# Side-chain changes in a minibinder against a DNA repair methyltransferase

The binder covered a surface of helices and adjoining loops on methylated-DNA--protein-cysteine methyltransferase from Bacteroidota. All structures and shifts in binding were predicted by computation, and none was confirmed by measurement.

Target sequence: MNNTSLTDNTGFTDRYPWIFEKSSISSDKDAIINMTEIATPLGPMLAGATSKGVCLLEFTNRIRLEKEFTDLQNLLNAVMVAGRNSYLDQLENELTEYFEGKRKTFFVPLHTPGNDFSQAVWKTLQEIPYGKTCSYKEQAEMMNNPKAIRAIASTNGRNRLAIIVPCHRVIGSDGNMTGYAAGIDKKKWLLKFERNNSEIEEGYLF

Starting minibinder, 81 residues: MKIDFMLPNGEVISLEEAKKLVEEKKGATLTLLISFVEEDADDEDNPESYILDDNIVKFKTVEELEAYAEKKKKEFEEENQ

A model of the two together, with the target as the first chain:
């Protein structure tokens, strides 16, 4: 109710207490993940960053959200702490520009732990142009790995960086909308939003 | 629910093919894939039909591969209750 966007550390920890309950971490953690909430036109998003970059950007309705957070903490041997760092400030600025239709590419540093296959898959996502889509089959072809469609599909769904790593830009081979961890409605919104802003920038109007 | 495996090059093989590979080569490096699609090939484009394990595992024996597959199958079943 008050100045929640600037200093609401109490409200944030109260809304998501499960983020901060990992007490077994007291003795030997290698890293801190600073955590904040970012308001967007699609609802609140949870954002996290280490000293290396943004490692988490998720809609609060994501399926299996708590498991994904636990898995990330274990993978990085890290504790999540409410607060901001310069990467989260940059992220919020870039997201604001994205939702205003002014930003098509993100420059905030990313910290995306994962095996070589996952890294390759998430890299191909970032190569899909703003306002465009591709199929899972086309994504496999971009990787020179046509037999990996099923593994690629699963890996797209494990993307921890919504919007920035644009798994919403992958659709079914027949053009049908398929699964999205935060729900099909958000995927449709993002695709329509990006398409509309691509047409304006290209100077085509009807 | 079906257990498959992914080779390092991304090719997906069946559990039985993975067992044969481990036996014939005296080991193999594989990633477990859980599939929920029983028969419809058009569902290959649906990410909700598959769970790829985060771990890449070097299996030295068929027994290690089978034990791992059973462990992961059980973990998934418990998580989806």
């Amino acid at each position: 109710m008050n100045n929640t966007s600037l200093t609401d550390n109490t409200g944030f920890t109260d809304r998501y207490p499960w983020i901060f309950e990992k007490s077994s971490i007291s003795s030997d953690k290698d890293a801190i993940i600073n955590m904040t909430e970012i308001a967007t036109p699609l609802g609140p998003m949870l954002a996290g960053a280490t000293s290396k970059g943004v490692c988490l950007l998720e809609f609060t309705n994501r399926i299996r959200l708590e498991k994904e957070f636990t898995d990330l903490q274990n993978l990085l041997n890290a504790v999540m702490v409410a607060g901001r760092n310069s990467y989260l400030d940059q992220l919020e600025n870039e997201l604001t520009e994205y939702f205003e239709g002014k930003r098509k590419t993100f420059f905030v540093p990313l910290h995306t732990p994962g095996n070589d296959f996952s890294q390759a898959v998430w890299k191909t996502l970032q190569e899909i142009p703003y306002g465009k889509t591709c199929s899972y089959k086309e994504q496999a072809e971009m990787m020179n790995n046509p037999k990996a469609i099923r593994a690629i599909a699963s890996t797209n769904g494990r993307n921890r960086l919504a919007i920035i790593v644009p798994c919403h830009r992958v659709i079914g081979s027949d053009g049908n909308m398929t699964g999205y961890a935060a729900g099909i409605d958000k995927k449709k919104w993002l695709l329509k939003f990006e398409r509309n802003n691509s047409e304006i920038e290209e100077g085509y109007l009807f | 629910m079906k257990i498959d495996f992914m080779l390092p090059n991304g090719e997906v093989i069946s559990l039985e093919e993975a067992k044969k590979l481990v036996e014939e080569k005296k080991g193999a490096t594989l990633t477990l894939l859980i599939s929920f699609v029983e028969e419809d090939a058009d569902d290959e484009d649906n990410p909700e039909s598959y769970i790829l394990d985060d771990n890449i595992v070097k299996f030295k024996t068929v027994e290690e591969l089978e034990a791992y597959a059973e462990k992961k199958k059980k973990e998934f079943e418990e998580e989806n209750q």

Each candidate was built from, and compared with, the best design so far, called the template. The starting design, which had no reliably modelled position on the target, served as the first template.

## The binder's strands and flanking loops

Candidate 1 combined N9Y, S35Q and E79D and was predicted to underperform the template. The changes lay in a loop, strand 3 and helix 2, respectively. Neither design could be placed reliably, so contacts offered no explanation.

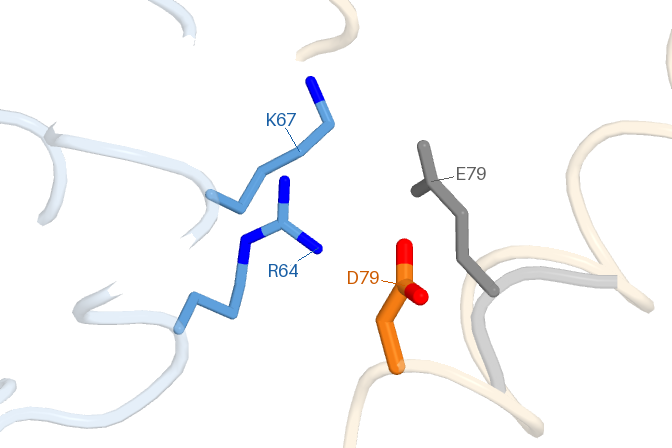
E79D near target Arg64 and Lys67, with the old side chain gray, the new one orange and target residues blue. Each close-up shows one of several predicted models, with close polar atoms joined by dashes; the description keeps to bonds found in a majority of the models.

When M6I, D45S and Y50I were included, candidate 2 was expected to bind less well than the template. Strand 1 gained a branched side chain, a loop lost a charge and strand 4 lost an aromatic ring. The binding geometry remained uncertain.

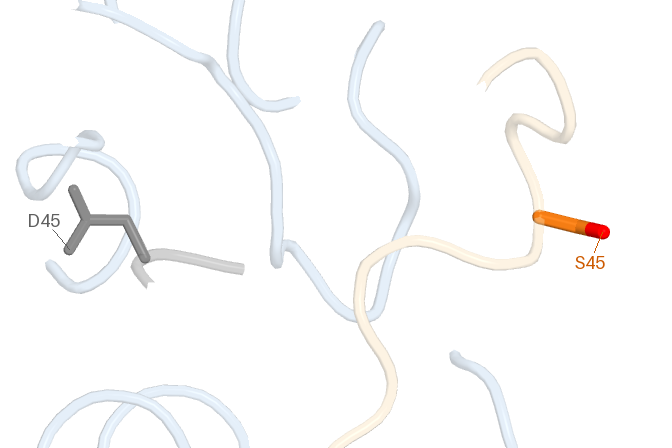
D45S, with the old binder laid onto the new pose and no target residue close enough to draw.

With D4L, E48L and L52P in place, candidate 3 fell below the template in predicted binding. Proline lacks an amide hydrogen and may have distorted strand 4, but its effect could not be separated from the strand 1 and loop changes. No dependable pose emerged.

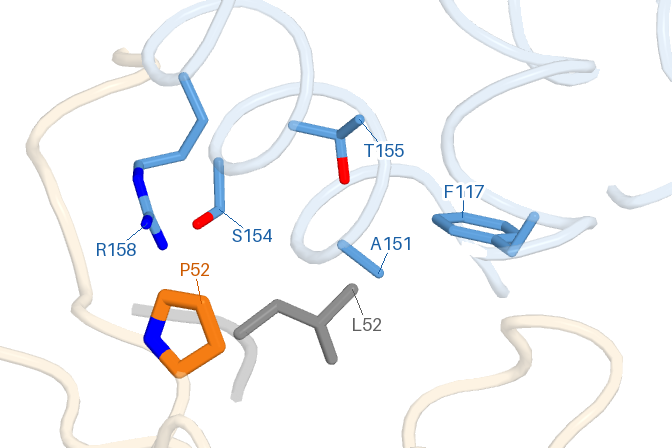
L52P with target Phe117, Ala151, Ser154, Thr155 and Arg158.

In the calculations for candidate 4, S35Y appeared to compromise binding. A bulky phenol replaced a small hydroxyl side chain on strand 3, but the placement was too uncertain to establish a cause.

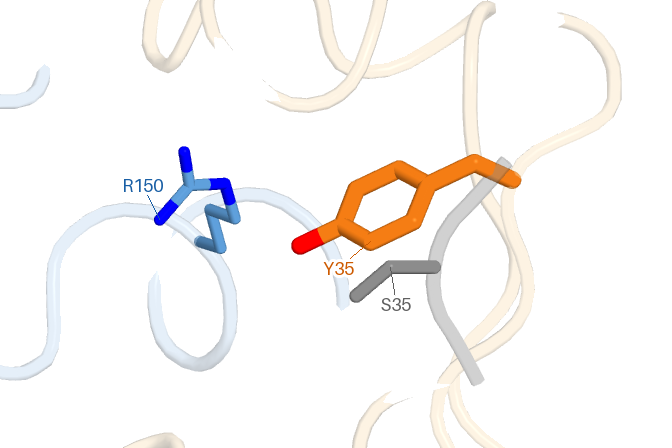
S35Y beside target Arg150.

## Loop positions 44 and 48

Candidate 5 carried E48L alone and was predicted to outperform the template. The binder now had a defined pose, with its Leu48 against target Ile63 and Gly179, a nonpolar patch that plausibly suited leucine. This change, earlier part of the weaker candidate 3, was carried forward.

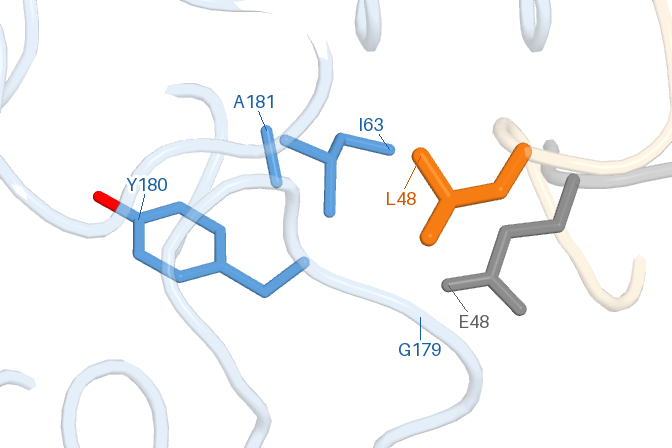
E48L with target Ile63, Gly179, Tyr180 and Ala181.

When E44P was added, candidate 6 was expected to underperform the template. Binder Glu44 had only grazed target Ile149, yet the variant could no longer be placed reliably. So marginal a contact did not explain the decline.

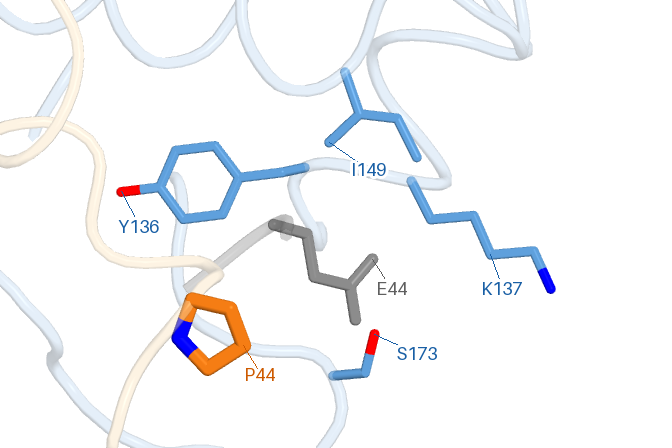
E44P laid onto the earlier design's pose, near target Tyr136, Lys137, Ile149 and Ser173.

With M6A, E44F and E79D in place, candidate 7 surpassed the template in predicted binding and replaced it. Binder Phe44 rested against target Arg150, whose flat, charged group can pair well with aromatic rings. Binder position 6 lost its contact with target Phe117, and position 79 still touched target Lys67 but lost the salt bridge. Binder Val12 also gained packing against target Arg150 and a backbone-to-backbone hydrogen bond with Lys147. No single change could be credited.

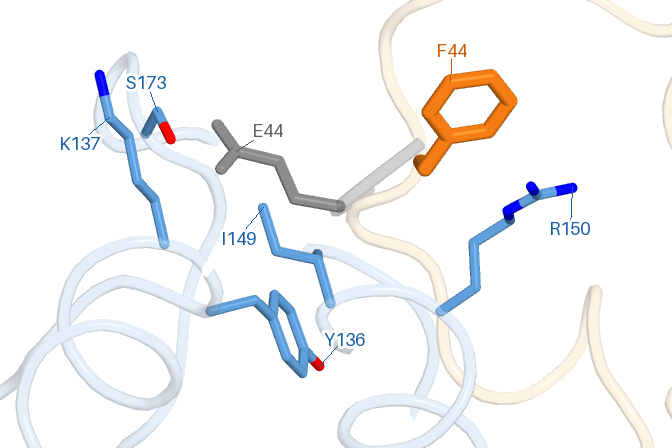
E44F with target Tyr136, Lys137, Ile149, Arg150 and Ser173.

As modelled in candidate 8, F44P, L48E and I51Q together appeared to boost binding, and all were kept. Binder Pro44 packed against target Ile149 instead of Arg150, Glu48 only brushed target Gly179, and Gln51 lay loosely by target Arg64 and Ser154. Binder Ser35 gained a hydrogen bond to target Arg150, while the Tyr50 backbone lost its bond to target Ser154. Pro44 and Glu48 had each been the poorer option in single comparisons, suggesting that their effects depended on the surrounding sequence.

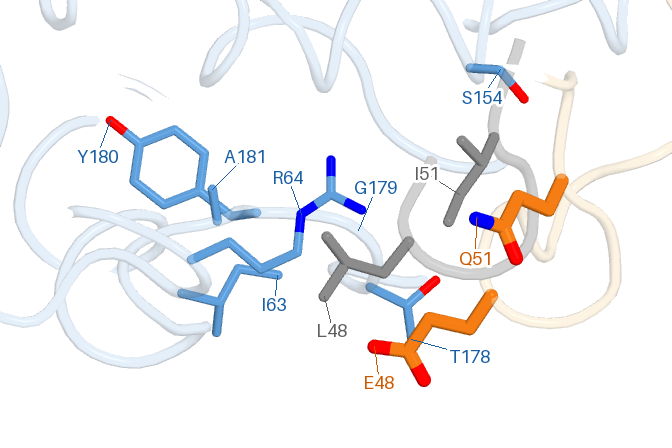
L48E and I51Q among target residues including Ile63, Arg64, Ser154 and Gly179.

## Around binder positions 45 and 46

Candidate 9 combined D45I, Y50W and D54W and was predicted to fall far below the template. Binder Ile45 packed against target Tyr136, Gly172 and Asn176 but lacked aspartate's hydrogen bond to the Ser173 backbone. Binder Trp54 traded salt bridges with target Lys67 and Arg158 for packing against Trp122, Arg158 and Arg160. Binder Trp50 kept contact with target Arg150 but not Ala153, and the Ser35 hydrogen bond disappeared. The added hydrophobic contact apparently could not replace the polar interactions.

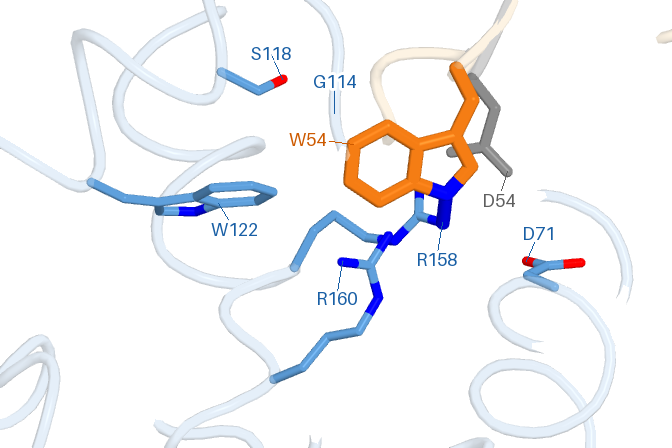
D54W, with the old binder laid onto the new pose, near target residues including Trp122, Arg158 and Arg160.

When D4E, S35N and D45T were included, candidate 10 was expected to trail the template. Binder Glu4 preserved a salt bridge with target Arg150, but Asn35 lost serine's hydrogen bond to that arginine, a possible cause. Binder Thr45 left target Gly172 and Ser173 to form hydrogen bonds with Thr178 and Gly179. Despite new packing elsewhere, binder Pro47 came away from target Tyr136.

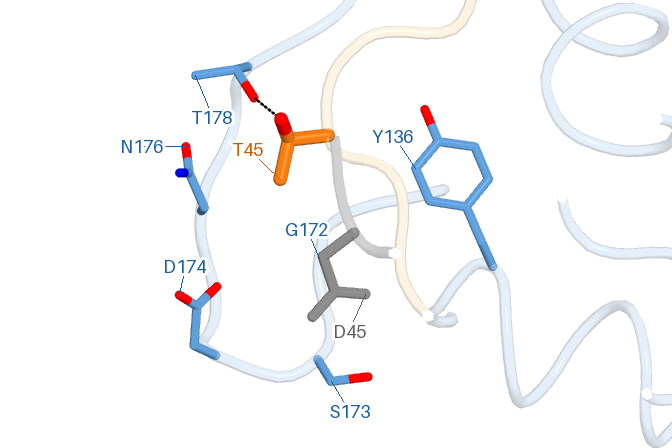
D45T with target Tyr136, Gly172, Ser173, Asp174, Asn176 and Thr178.

With N46L in place, candidate 11 showed weaker predicted binding than the template. Binder Asn46 had skimmed target Thr178, and leucine merely skimmed Gly179. These contacts did not account for the result.

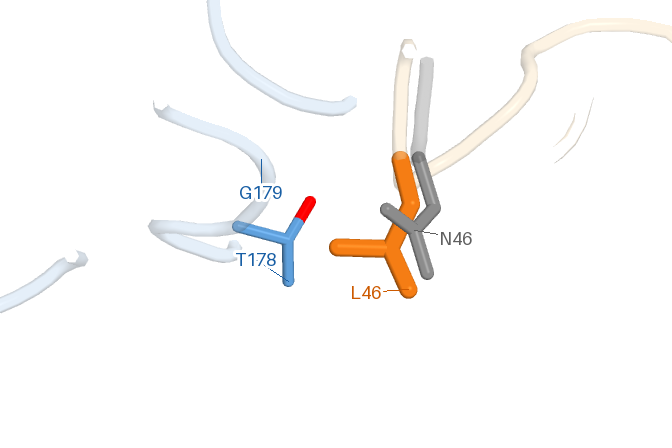
N46L near target Thr178 and Gly179, with the old binder laid onto the new pose.

In the calculations for candidate 12, G10L, N46L and D53R appeared to compromise binding severely, and the pose became uncertain. Binder Gly10, on strand 2, had lain close to target Phe117, Ala148 and Ala151, where leucine may not have fitted. The backbone of binder Asp53 had bonded to target Arg158, which an incoming arginine could have repelled.

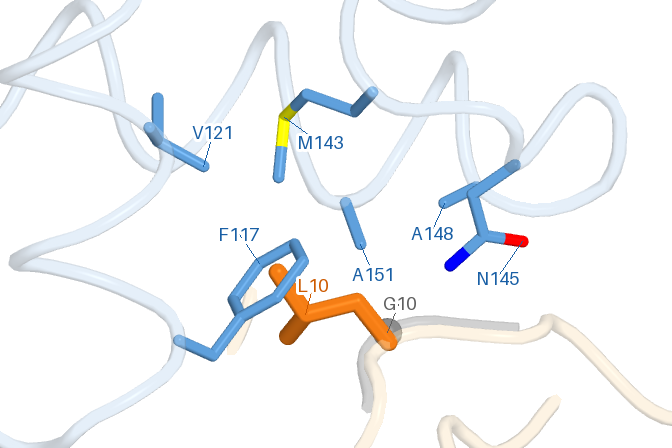
G10L laid onto the earlier design's pose, among target residues including Phe117, Asn145, Ala148 and Ala151.

## Strand 4 and the interface rim

Candidate 13 carried I56Q alone and was predicted to outperform the template, which it replaced. Both side chains at this loop position made only glancing contact with target Asn115. Glutamine may have suited the polar rim better, although no new interaction explained the gain.

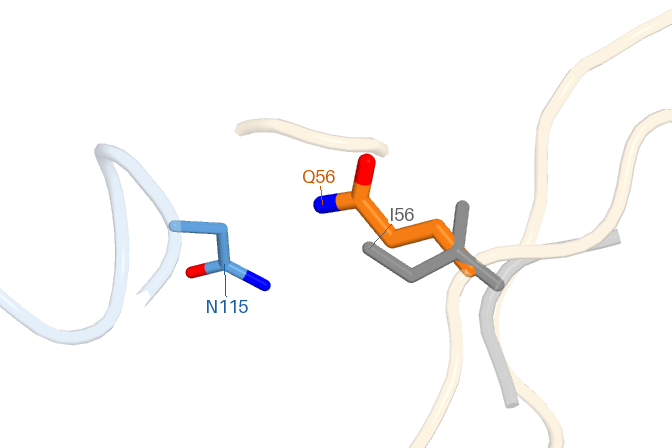
I56Q beside target Asn115.

When A41E, Q51H and L52V were included, candidate 14 was expected to bind far less well than the template. Binder position 41 lost its backbone hydrogen bond to target Arg150, and His51 made no persistent contact. Binder Leu52 had packed against target Ala151 while its backbone bonded to Ser154 and Arg158, whereas the shorter valine only rested on Ser154. The lost backbone bonds probably contributed.

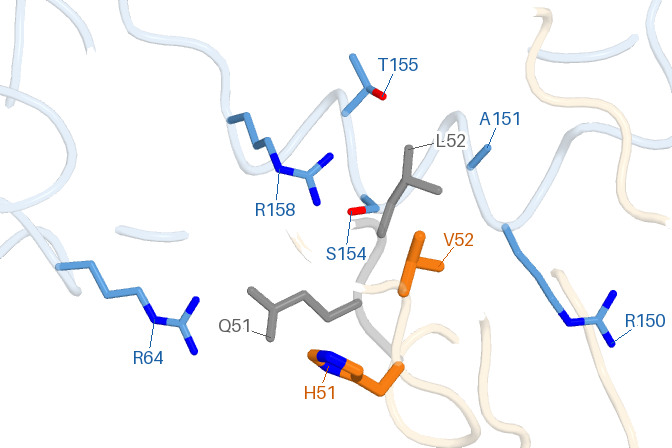
L52V and Q51H with target Arg64, Arg150, Ala151, Ser154, Thr155 and Arg158.

With D79E in place, candidate 15 roughly matched the template in predicted binding, and the change was not kept. Binder Asp79 had no lasting target contact by this stage, and the longer glutamate scarcely reached target Arg64, consistent with a peripheral position.

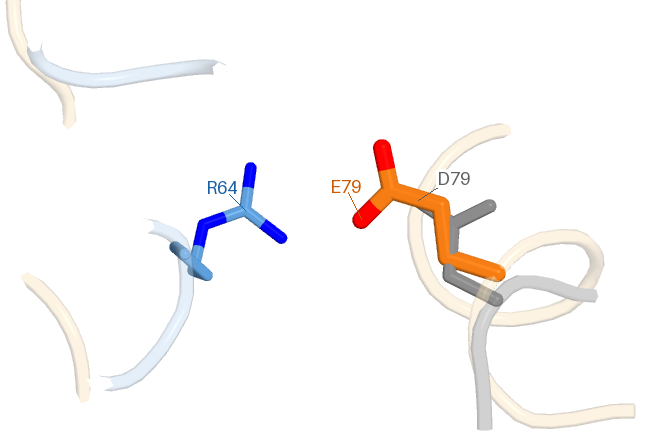
D79E beside target Arg64.

## The surface around target Arg150

As modelled in candidate 16, E11M, L33E and Y50W appeared to weaken binding greatly, leaving no reliable pose. Methionine could not reproduce the salt bridge from binder Glu11 to target Lys147. Binder Leu33 and Tyr50 had both packed against target Arg150, and a charge or a larger ring may have disrupted that fit.

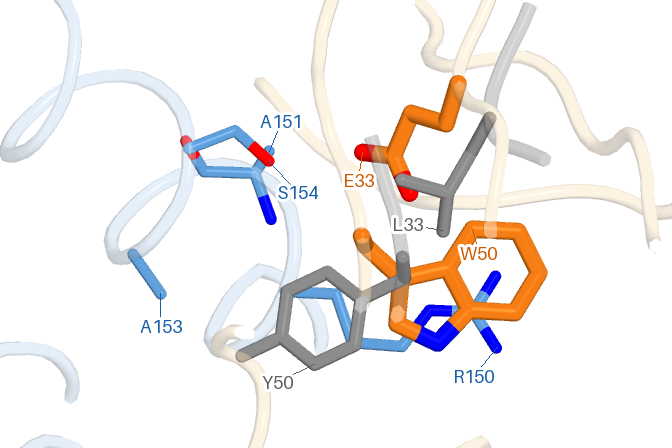
Y50W and L33E with target Arg150, Ala151, Ala153 and Ser154.

Candidate 17 combined L33A, A41Q and E48M and was predicted to underperform the template by a wide margin. Its placement was again uncertain. Binder Leu33 and Ala41 had both engaged target Arg150, whereas Glu48 had only brushed target Gly179, making disruption around the arginine the likelier explanation.

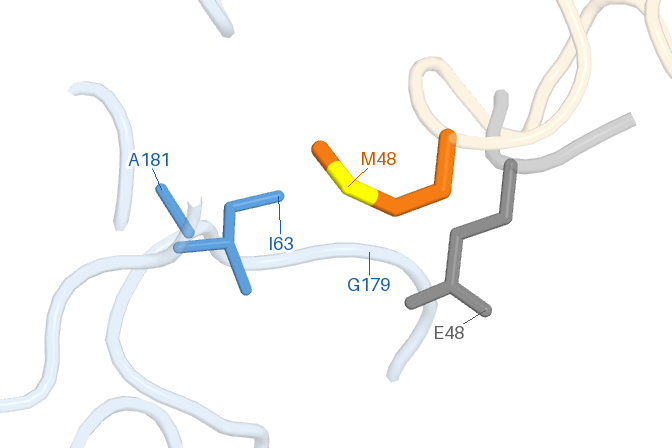
E48M with target Ile63, Gly179 and Ala181.

When P47Y, Y50Q and D54E were included, candidate 18 was expected to trail the template. Binder Tyr47 extended its packing from target Tyr136 to Ile149, Arg150 and Ala153, while Gln50 bonded to target Arg150 but left Ala153. Binder Glu54 formed a salt bridge with target Arg160 instead of Lys67 and Arg158. The binder also lost its Glu11 salt bridge and packing by Pro44 and Asp45, losses that may have outweighed the gains.

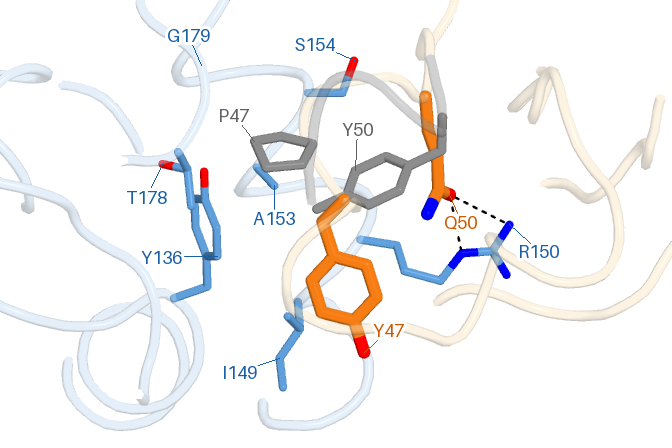
P47Y and Y50Q among target residues including Tyr136, Ile149, Arg150, Ala153 and Ser154.

## The whole interface

Candidate 13 was the best design overall, with a confidently modelled interface and far better predicted binding than the start. It carried M6A, E44P, I51Q, I56Q and E79D.

Final sequence: MKIDFALPNGEVISLEEAKKLVEEKKGATLTLLISFVEEDADDPDNPESYQLDDNQVKFKTVEELEAYAEKKKKEFEEDNQ

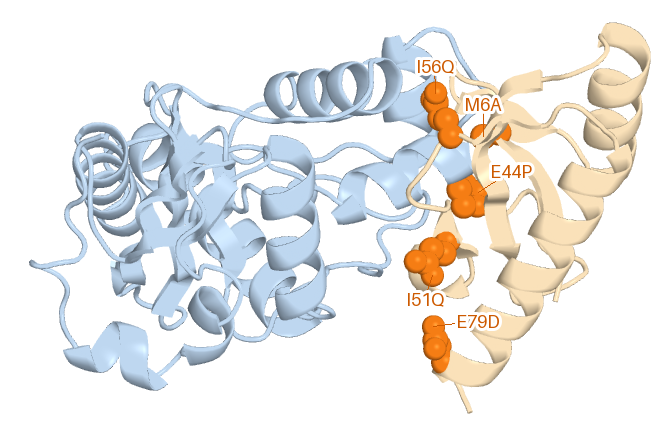
The final complex, with the target pale blue, the binder pale orange and side chains that differ from the start as orange spheres.

The predictions favored a binder that surrounded target Arg150 with an acid at position 4, packing from Leu33 and Tyr50, a small hydroxyl at Ser35 and the backbone of Ala41. Around this center, binder Glu11 paired with target Lys147, and binder Asp54 with target Lys67 and Arg158. Binder Leu52 covered target Ala151 and, like Val12, supplied backbone hydrogen bonding. In the binder's loop, Pro44 and Pro47 met target Ile149 and Tyr136, and Asp45 bonded to the backbone of target Ser173. At the binder's rim, polar Asn46 and Gln56 were preferred to the aliphatic alternatives tried.

The predictions disfavored combinations that enlarged binder Gly10, Ser35 or Ala41, replaced Leu33, Tyr50 or Leu52, or exchanged the paired acids for hydrophobic residues. Most of that evidence came from grouped changes, so it supported the overall arrangement more firmly than any individual side chain.